Q: The target is an HTH araC/xylS-type domain-containing protein from Alphaproteobacteria.
Target sequence: MRRVLAYIEEHLADDIAVADLANVACLSIFHFTRAFAATMGVPPHRYVSQRRLENAKAMIAAGRASLSEIALDCQFSSQSSFTRAFRRAVGMTPAEYRETLR
Starting minibinder: MSEAFRRLLRRSLRIRREEGVSAAEAARRAARSEDDQDELEDWFGPLFDDDALEEMLEEFAAQ

Predicted complex (target, then binder):
Amino acid sequence: MRRVLAYIEEHLADDIAVADLANVACLSIFHFTRAFAATMGVPPHRYVSQRRLENAKAMIAAGRASLSEIALDCQFSSQSSFTRAFRRAVGMTPAEYRETLR
Amino acid sequence: MSEAFRRLLRRSLRIRREEGVSAAEAARRAARSEDDQDELEDWFGPLFDDDALEEMLEEFAAQ
Repeated sequence: MRRVLAYIEEHLADDIAVADLANVACLSIFHFTRAFAATMGVPPHRYVSQRRLENAKAMIAAGRASLSEIALDCQFSSQSSFTRAFRRAVGMTPAEYRETLR
Repeated sequence: MSEAFRRLLRRSLRIRREEGVSAAEAARRAARSEDDQDELEDWFGPLFDDDALEEMLEEFAAQ
């Protein structure tokens, strides 16, 4: 699992397919997803999204980019998908989160 | 592997068999609520490869 986690951190700004993670682990997709969830306590892509959302929080705090730019930099397909994922993970929208930092 | 995800995989297998659609399309049809869609995305991501889903379904069915 250590190699998988390093791969994820190195590729957060790129596309990450679960099949790529399984290949890094030298496991089938079925066995990889089960082993990852058992070890990490979360599904594989949810982990990837959580790591991307931590980067998004840092970018919001820096105050230099629009929310749409942040969504794209963090590999979300749209601002709306970013907002939904952020709300699921953080408990508020990115715009609301930005307001808490003032 | 969560029970909710196993249920979605079983539903996907049934839809693929009964409707003759790809693994990706069967999974999309199996996801009836926003919670179902979140579950699939948590495991595979927002854009999922049909070959990867096919492999997952085939191995799940062999269990």

A: The structures and binding effects here are predictions, not measurements, and may be mistaken.

Q: What happens when the binder takes S12V, W43L and F44L?

A: It is far less likely to bind, by the model, and has no reliable pose. In helix 3, its Trp43 lay against target Thr33, Ala37, Pro43 and Pro44, and its Phe44 against target Ile29. Leucines may cover too little of that surface, though Val12, at a position without steady target contact, could also contribute.

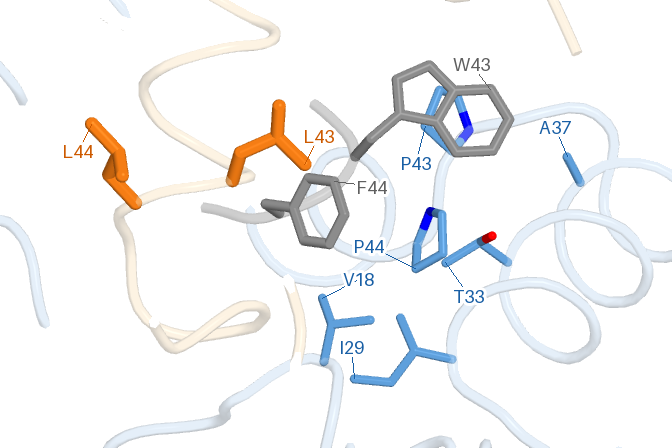
W43L and F44L overlaid on the earlier pose near target Ile29, Thr33 and Pro43, with old side chains gray, new ones orange and target residues blue. In every panel, a dashed line is a polar contact in that particular model; the text follows the consensus of the predictions, so the two can differ.

Q: And D38W, W43Y and P46E?

A: The predicted effect is positive, and this becomes the working design. Binder Trp38 trades aspartate's salt bridges with target Arg84 and Arg88 for packing against both and Ala85, while binder Glu41 now pairs with Arg84. The smaller Tyr43 keeps target Thr33 and Pro43. In the binder's loop, Glu46 hydrogen-bonds to target Ser77 and Ser81, which proline's side chain cannot do. No edit can be credited alone.

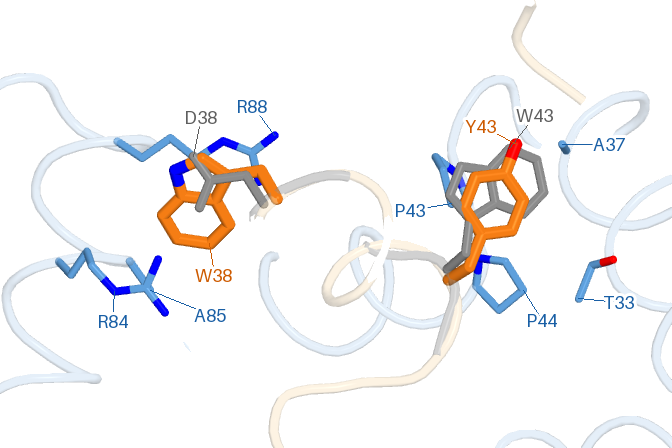
W43Y and D38W with target Thr33, Pro43, Arg84 and Arg88.

Q: What about M1Y alone?

A: The predicted effect is strongly negative. Binder Met1 rested on target Phe30; tyrosine also reaches Thr33 and Arg34, and hydrogen-bonds to Thr33 and the Phe30 backbone. These added contacts do not explain the loss.

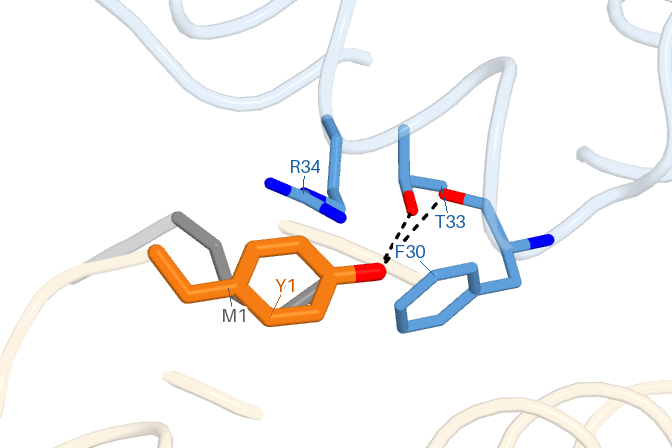
M1Y with target Phe30, Thr33 and Arg34.

Q: Next, Y43F, A52G and F60Y?

A: By the model, binding is much less likely. Binder Phe43 keeps target Thr33 and Pro43 and adds Pro44, while Tyr60 stays on target Phe30. Binder Ala52 only grazed the target, but glycine may loosen helix 4. The contacts show no clear cause.

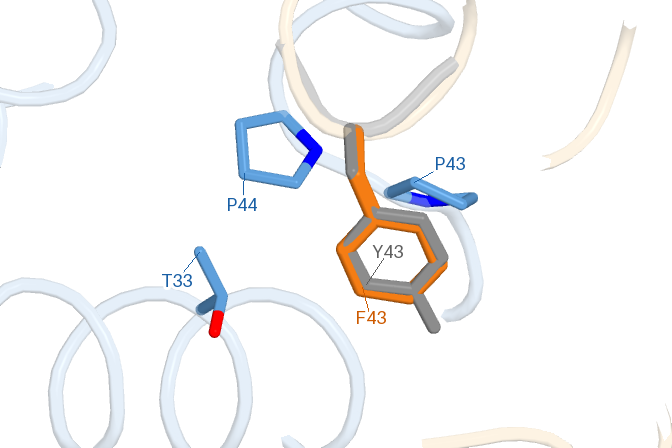
Y43F with target Thr33, Pro43 and Pro44.

Q: How does the step with E34F, E41S and A52L go?

A: It has a large negative predicted effect, with no dependable pose. Binder Glu34 had no steady contact, but serine cannot replace Glu41's salt bridge to target Arg84. Leucine might also crowd target Val18 and Ile29, which Ala52 just brushed.

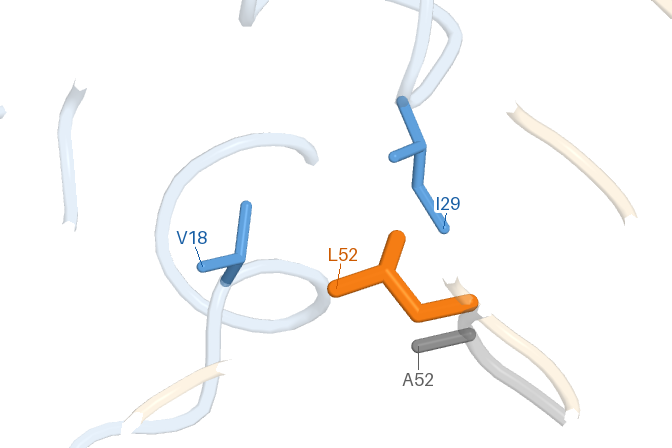
A52L with target Val18 and Ile29.

Q: Suppose we take W38Y, D42H and E59L?

A: That variant is far less likely to bind, by the model, and cannot be placed with confidence. Binder Asp42 formed salt bridges with target Arg46 and Arg88, which histidine suits poorly. Leucine cannot make Glu59's hydrogen bond to target Ser28, and tyrosine offers less surface than Trp38. Any of these could matter.

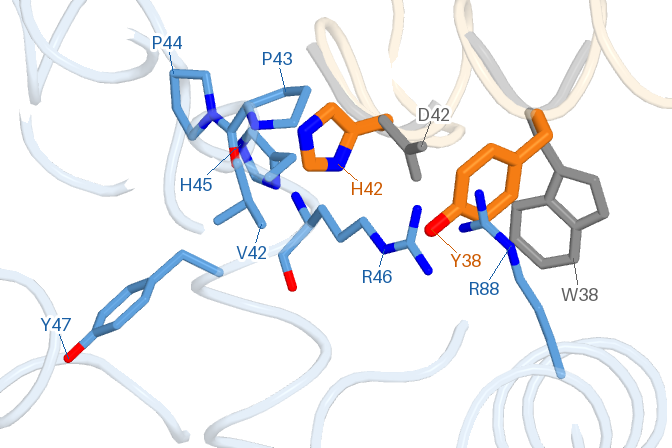
D42H and W38Y overlaid on the earlier pose near target His45, Arg46 and Arg88.

Q: What do E41L, E55Q and F60L do?

A: Their predicted effect is strongly negative. Binder Leu41 loses the salt bridge to target Arg84. Gln55 gives up glutamate's packing and hydrogen bond with target Ile29, and Leu60 hardly reaches target Phe30. Binder Met56 gains Ile29, apparently too little to compensate.

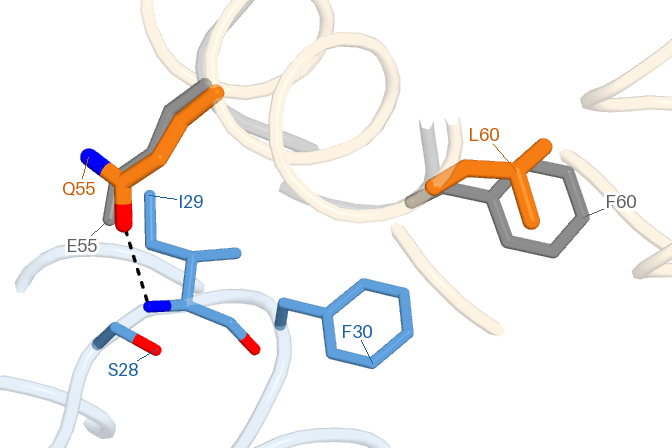
E55Q and F60L with target Ser28, Ile29 and Phe30.

Q: And F44E, E55D and F60L?

A: Binding becomes much less likely, by the model, and the pose is uncertain. Binder Phe44 sat against target Val18, a nonpolar neighbor ill suited to a charge. Asp55 may be too short for the backbone of target Ile29, and Leu60 removes the ring beside target Phe30.

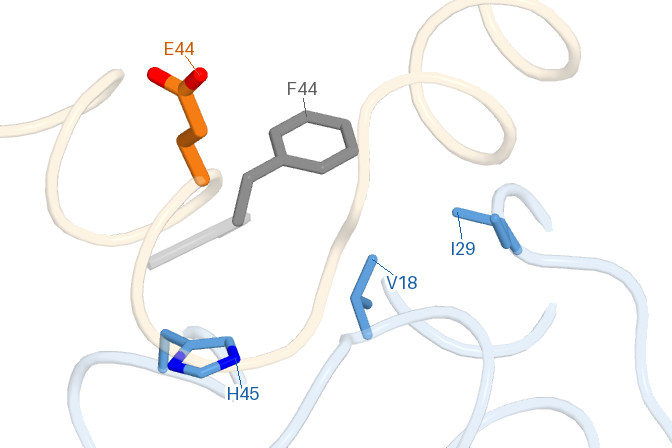
F44E overlaid on the earlier pose near target Val18, Ile29 and His45.

Q: What about F44M by itself?

A: The design is more likely to bind, by the model, so Met44 joins the working design. It only skims target Val18 and His45, but binder Met56 now packs against target Ile29. A flexible, nonpolar side chain may let helix 4 settle better, even though binder Glu46 loses its bond to the backbone of target Ser77.

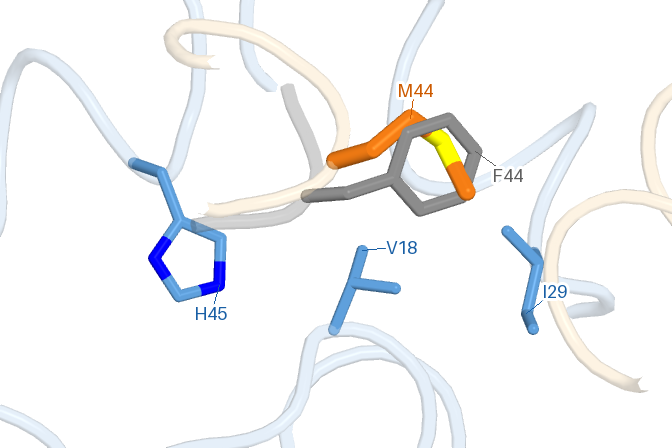
F44M with target Val18, Ile29 and His45.

Q: Then Y43T, E46N and E59A?

A: The predicted effect is large and negative, and no trustworthy pose emerges. All shorten binder side chains that reached the target: Tyr43 to Thr33 and Pro43, Glu46 to Ser77 and Ser81, and Glu59 to Ser28 and Phe30. The replacements probably fall short.

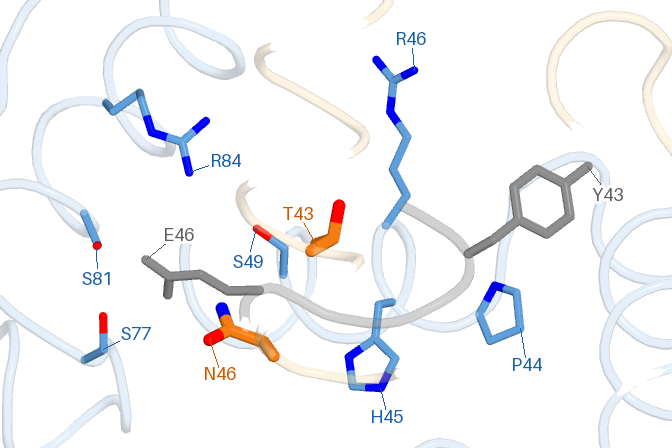
Y43T and E46N overlaid on the earlier pose near target Pro44, Ser77 and Ser81.

Q: How do R6N, G45N and L47E fare?

A: By the model, they make binding far less likely. Yet binder Asn6 removes a like charge near target Arg34, and Asn45 gains a hydrogen bond and packing with target His45. Glu47 loses only leucine's faint touch on target Ser77. Perhaps the binder's loop needs glycine's flexibility or leucine's nonpolar bulk.

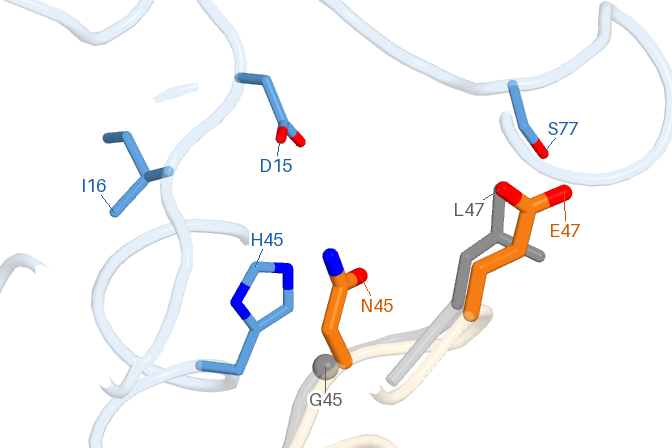
G45N and L47E with target His45 and Ser77.

Q: What comes of D42S, E46Y and Q63K?

A: A strongly negative predicted effect. Binder Ser42 keeps the backbone bonds to target His45 and Arg46, but loses the salt bridges to Arg46 and Arg88. Tyr46 forfeits the bonds to target Ser77 and Ser81. Binder Asp35 and Glu39 pick up those arginines, and Lys63 leans on target Phe30, seemingly without making up the difference.

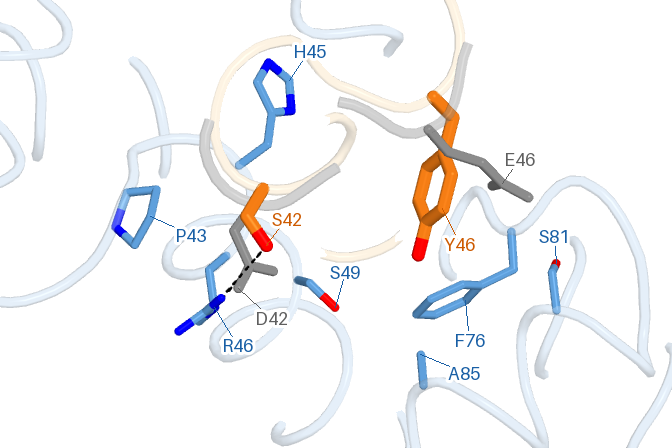
D42S and E46Y with target His45, Arg46 and Ser81.

Q: And L53F on its own?

A: The predicted effect is about neutral, so the working design keeps Leu53. Neither side chain at this helix 4 position steadily touches the target.

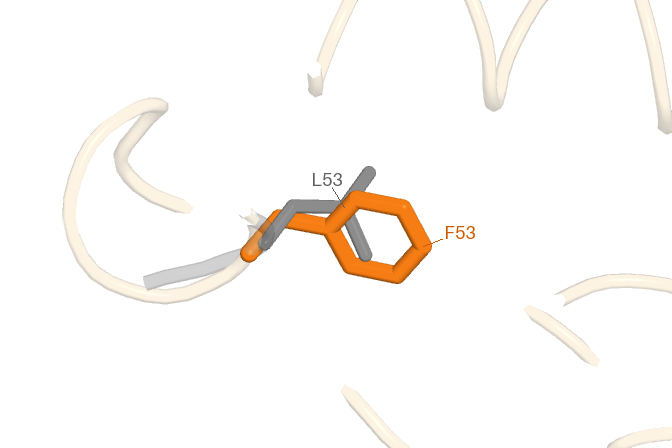
L53F, with no target residue close enough to draw.

Q: What about R16H, L53F and E54R together?

A: The predicted effect is positive, and all three enter the working design. None has steady target contact before or after. Elsewhere, binder Tyr43 gains target Pro44 and Glu46 regains the backbone of target Ser77, while Glu55 loses its hydrogen bond to target Ile29. Since L53F alone changed little, the other edits or the combination may act through the binder's fold.

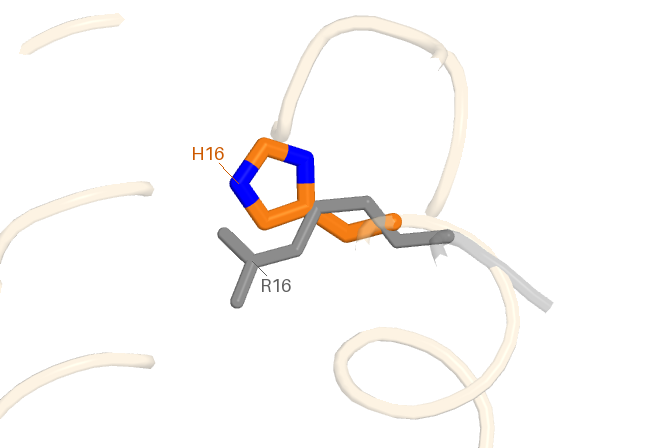
R16H, with no target residue close enough to draw.

Q: Next, D42N, Y43M and M56L?

A: This variant is much less likely to bind, by the model. Binder Asn42 keeps the backbone bonds but, being neutral, loses the salt bridges to target Arg46 and Arg88. Met43 holds target Pro43 and Pro44 and adds Thr33, which Leu56 gives up. Binder Trp38 also slips off target Arg84 and Ala85. The lost charge is a plausible cause, though not isolated.

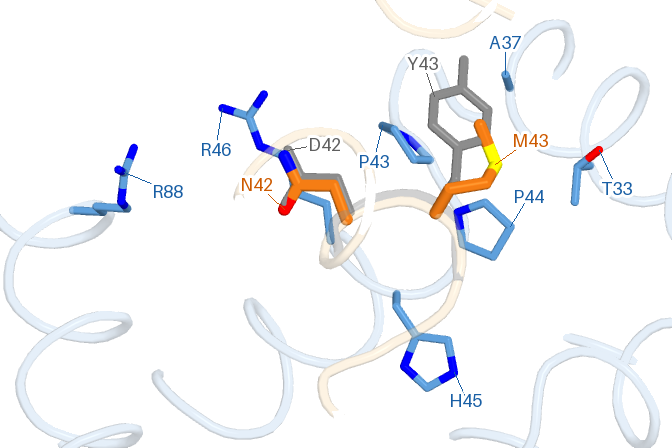
D42N and Y43M with target Thr33, Pro43, Arg46 and Arg88.

Q: What does M1Y do in the current working design?

A: Its predicted effect is again strongly negative. Binder Met1 now lies against target Phe30 and Arg34. Tyrosine keeps both and adds Thr33 and the same hydrogen bonds as before, so the contacts still offer no explanation.

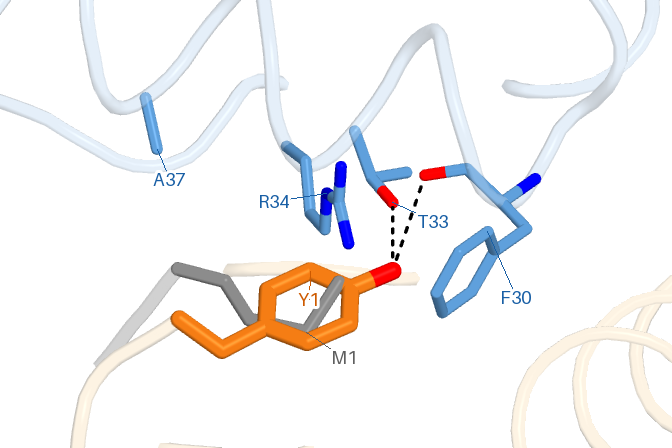
M1Y with target Phe30, Thr33, Arg34 and Ala37.

Q: Which design comes out best?

A: The one carrying R16H, D38W, W43Y, F44M, P46E, L53F and E54R. By the model, it is far more likely to bind than the start, and its predicted interface is confident.
Final sequence: MSEAFRRLLRRSLRIHREEGVSAAEAARRAARSEDDQWELEDYMGELFDDDAFREMLEEFAAQ

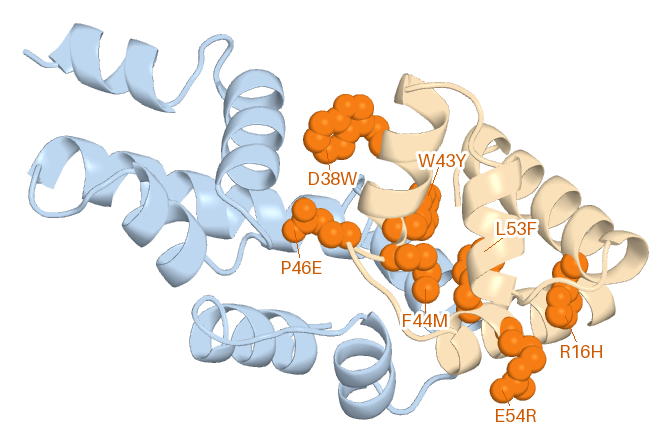
The final complex, with the target pale blue, the binder pale orange and side chains that differ from the start as orange spheres.

Q: What does this target want from a binder?

A: The predictions favor acidic binder residues facing the target's arginines: Asp42 for Arg46 and Arg88, and Glu41 for Arg84, with Trp38's broad ring alongside. Binder Glu46 suits target Ser77 and Ser81, and Tyr43 covers target Pro43 and Pro44. Around target Phe30, they favor nonpolar Met1, Met56 and Phe60, with Glu59 bonding to target Ser28. At binder position 44, flexible methionine is preferred to phenylalanine.

They disfavor tyrosine at binder position 1, despite its extra contacts. Removing the charge at 41 or 42, or shrinking 46, 59 or 60, also looks risky, though those edits only ever come in combination with others.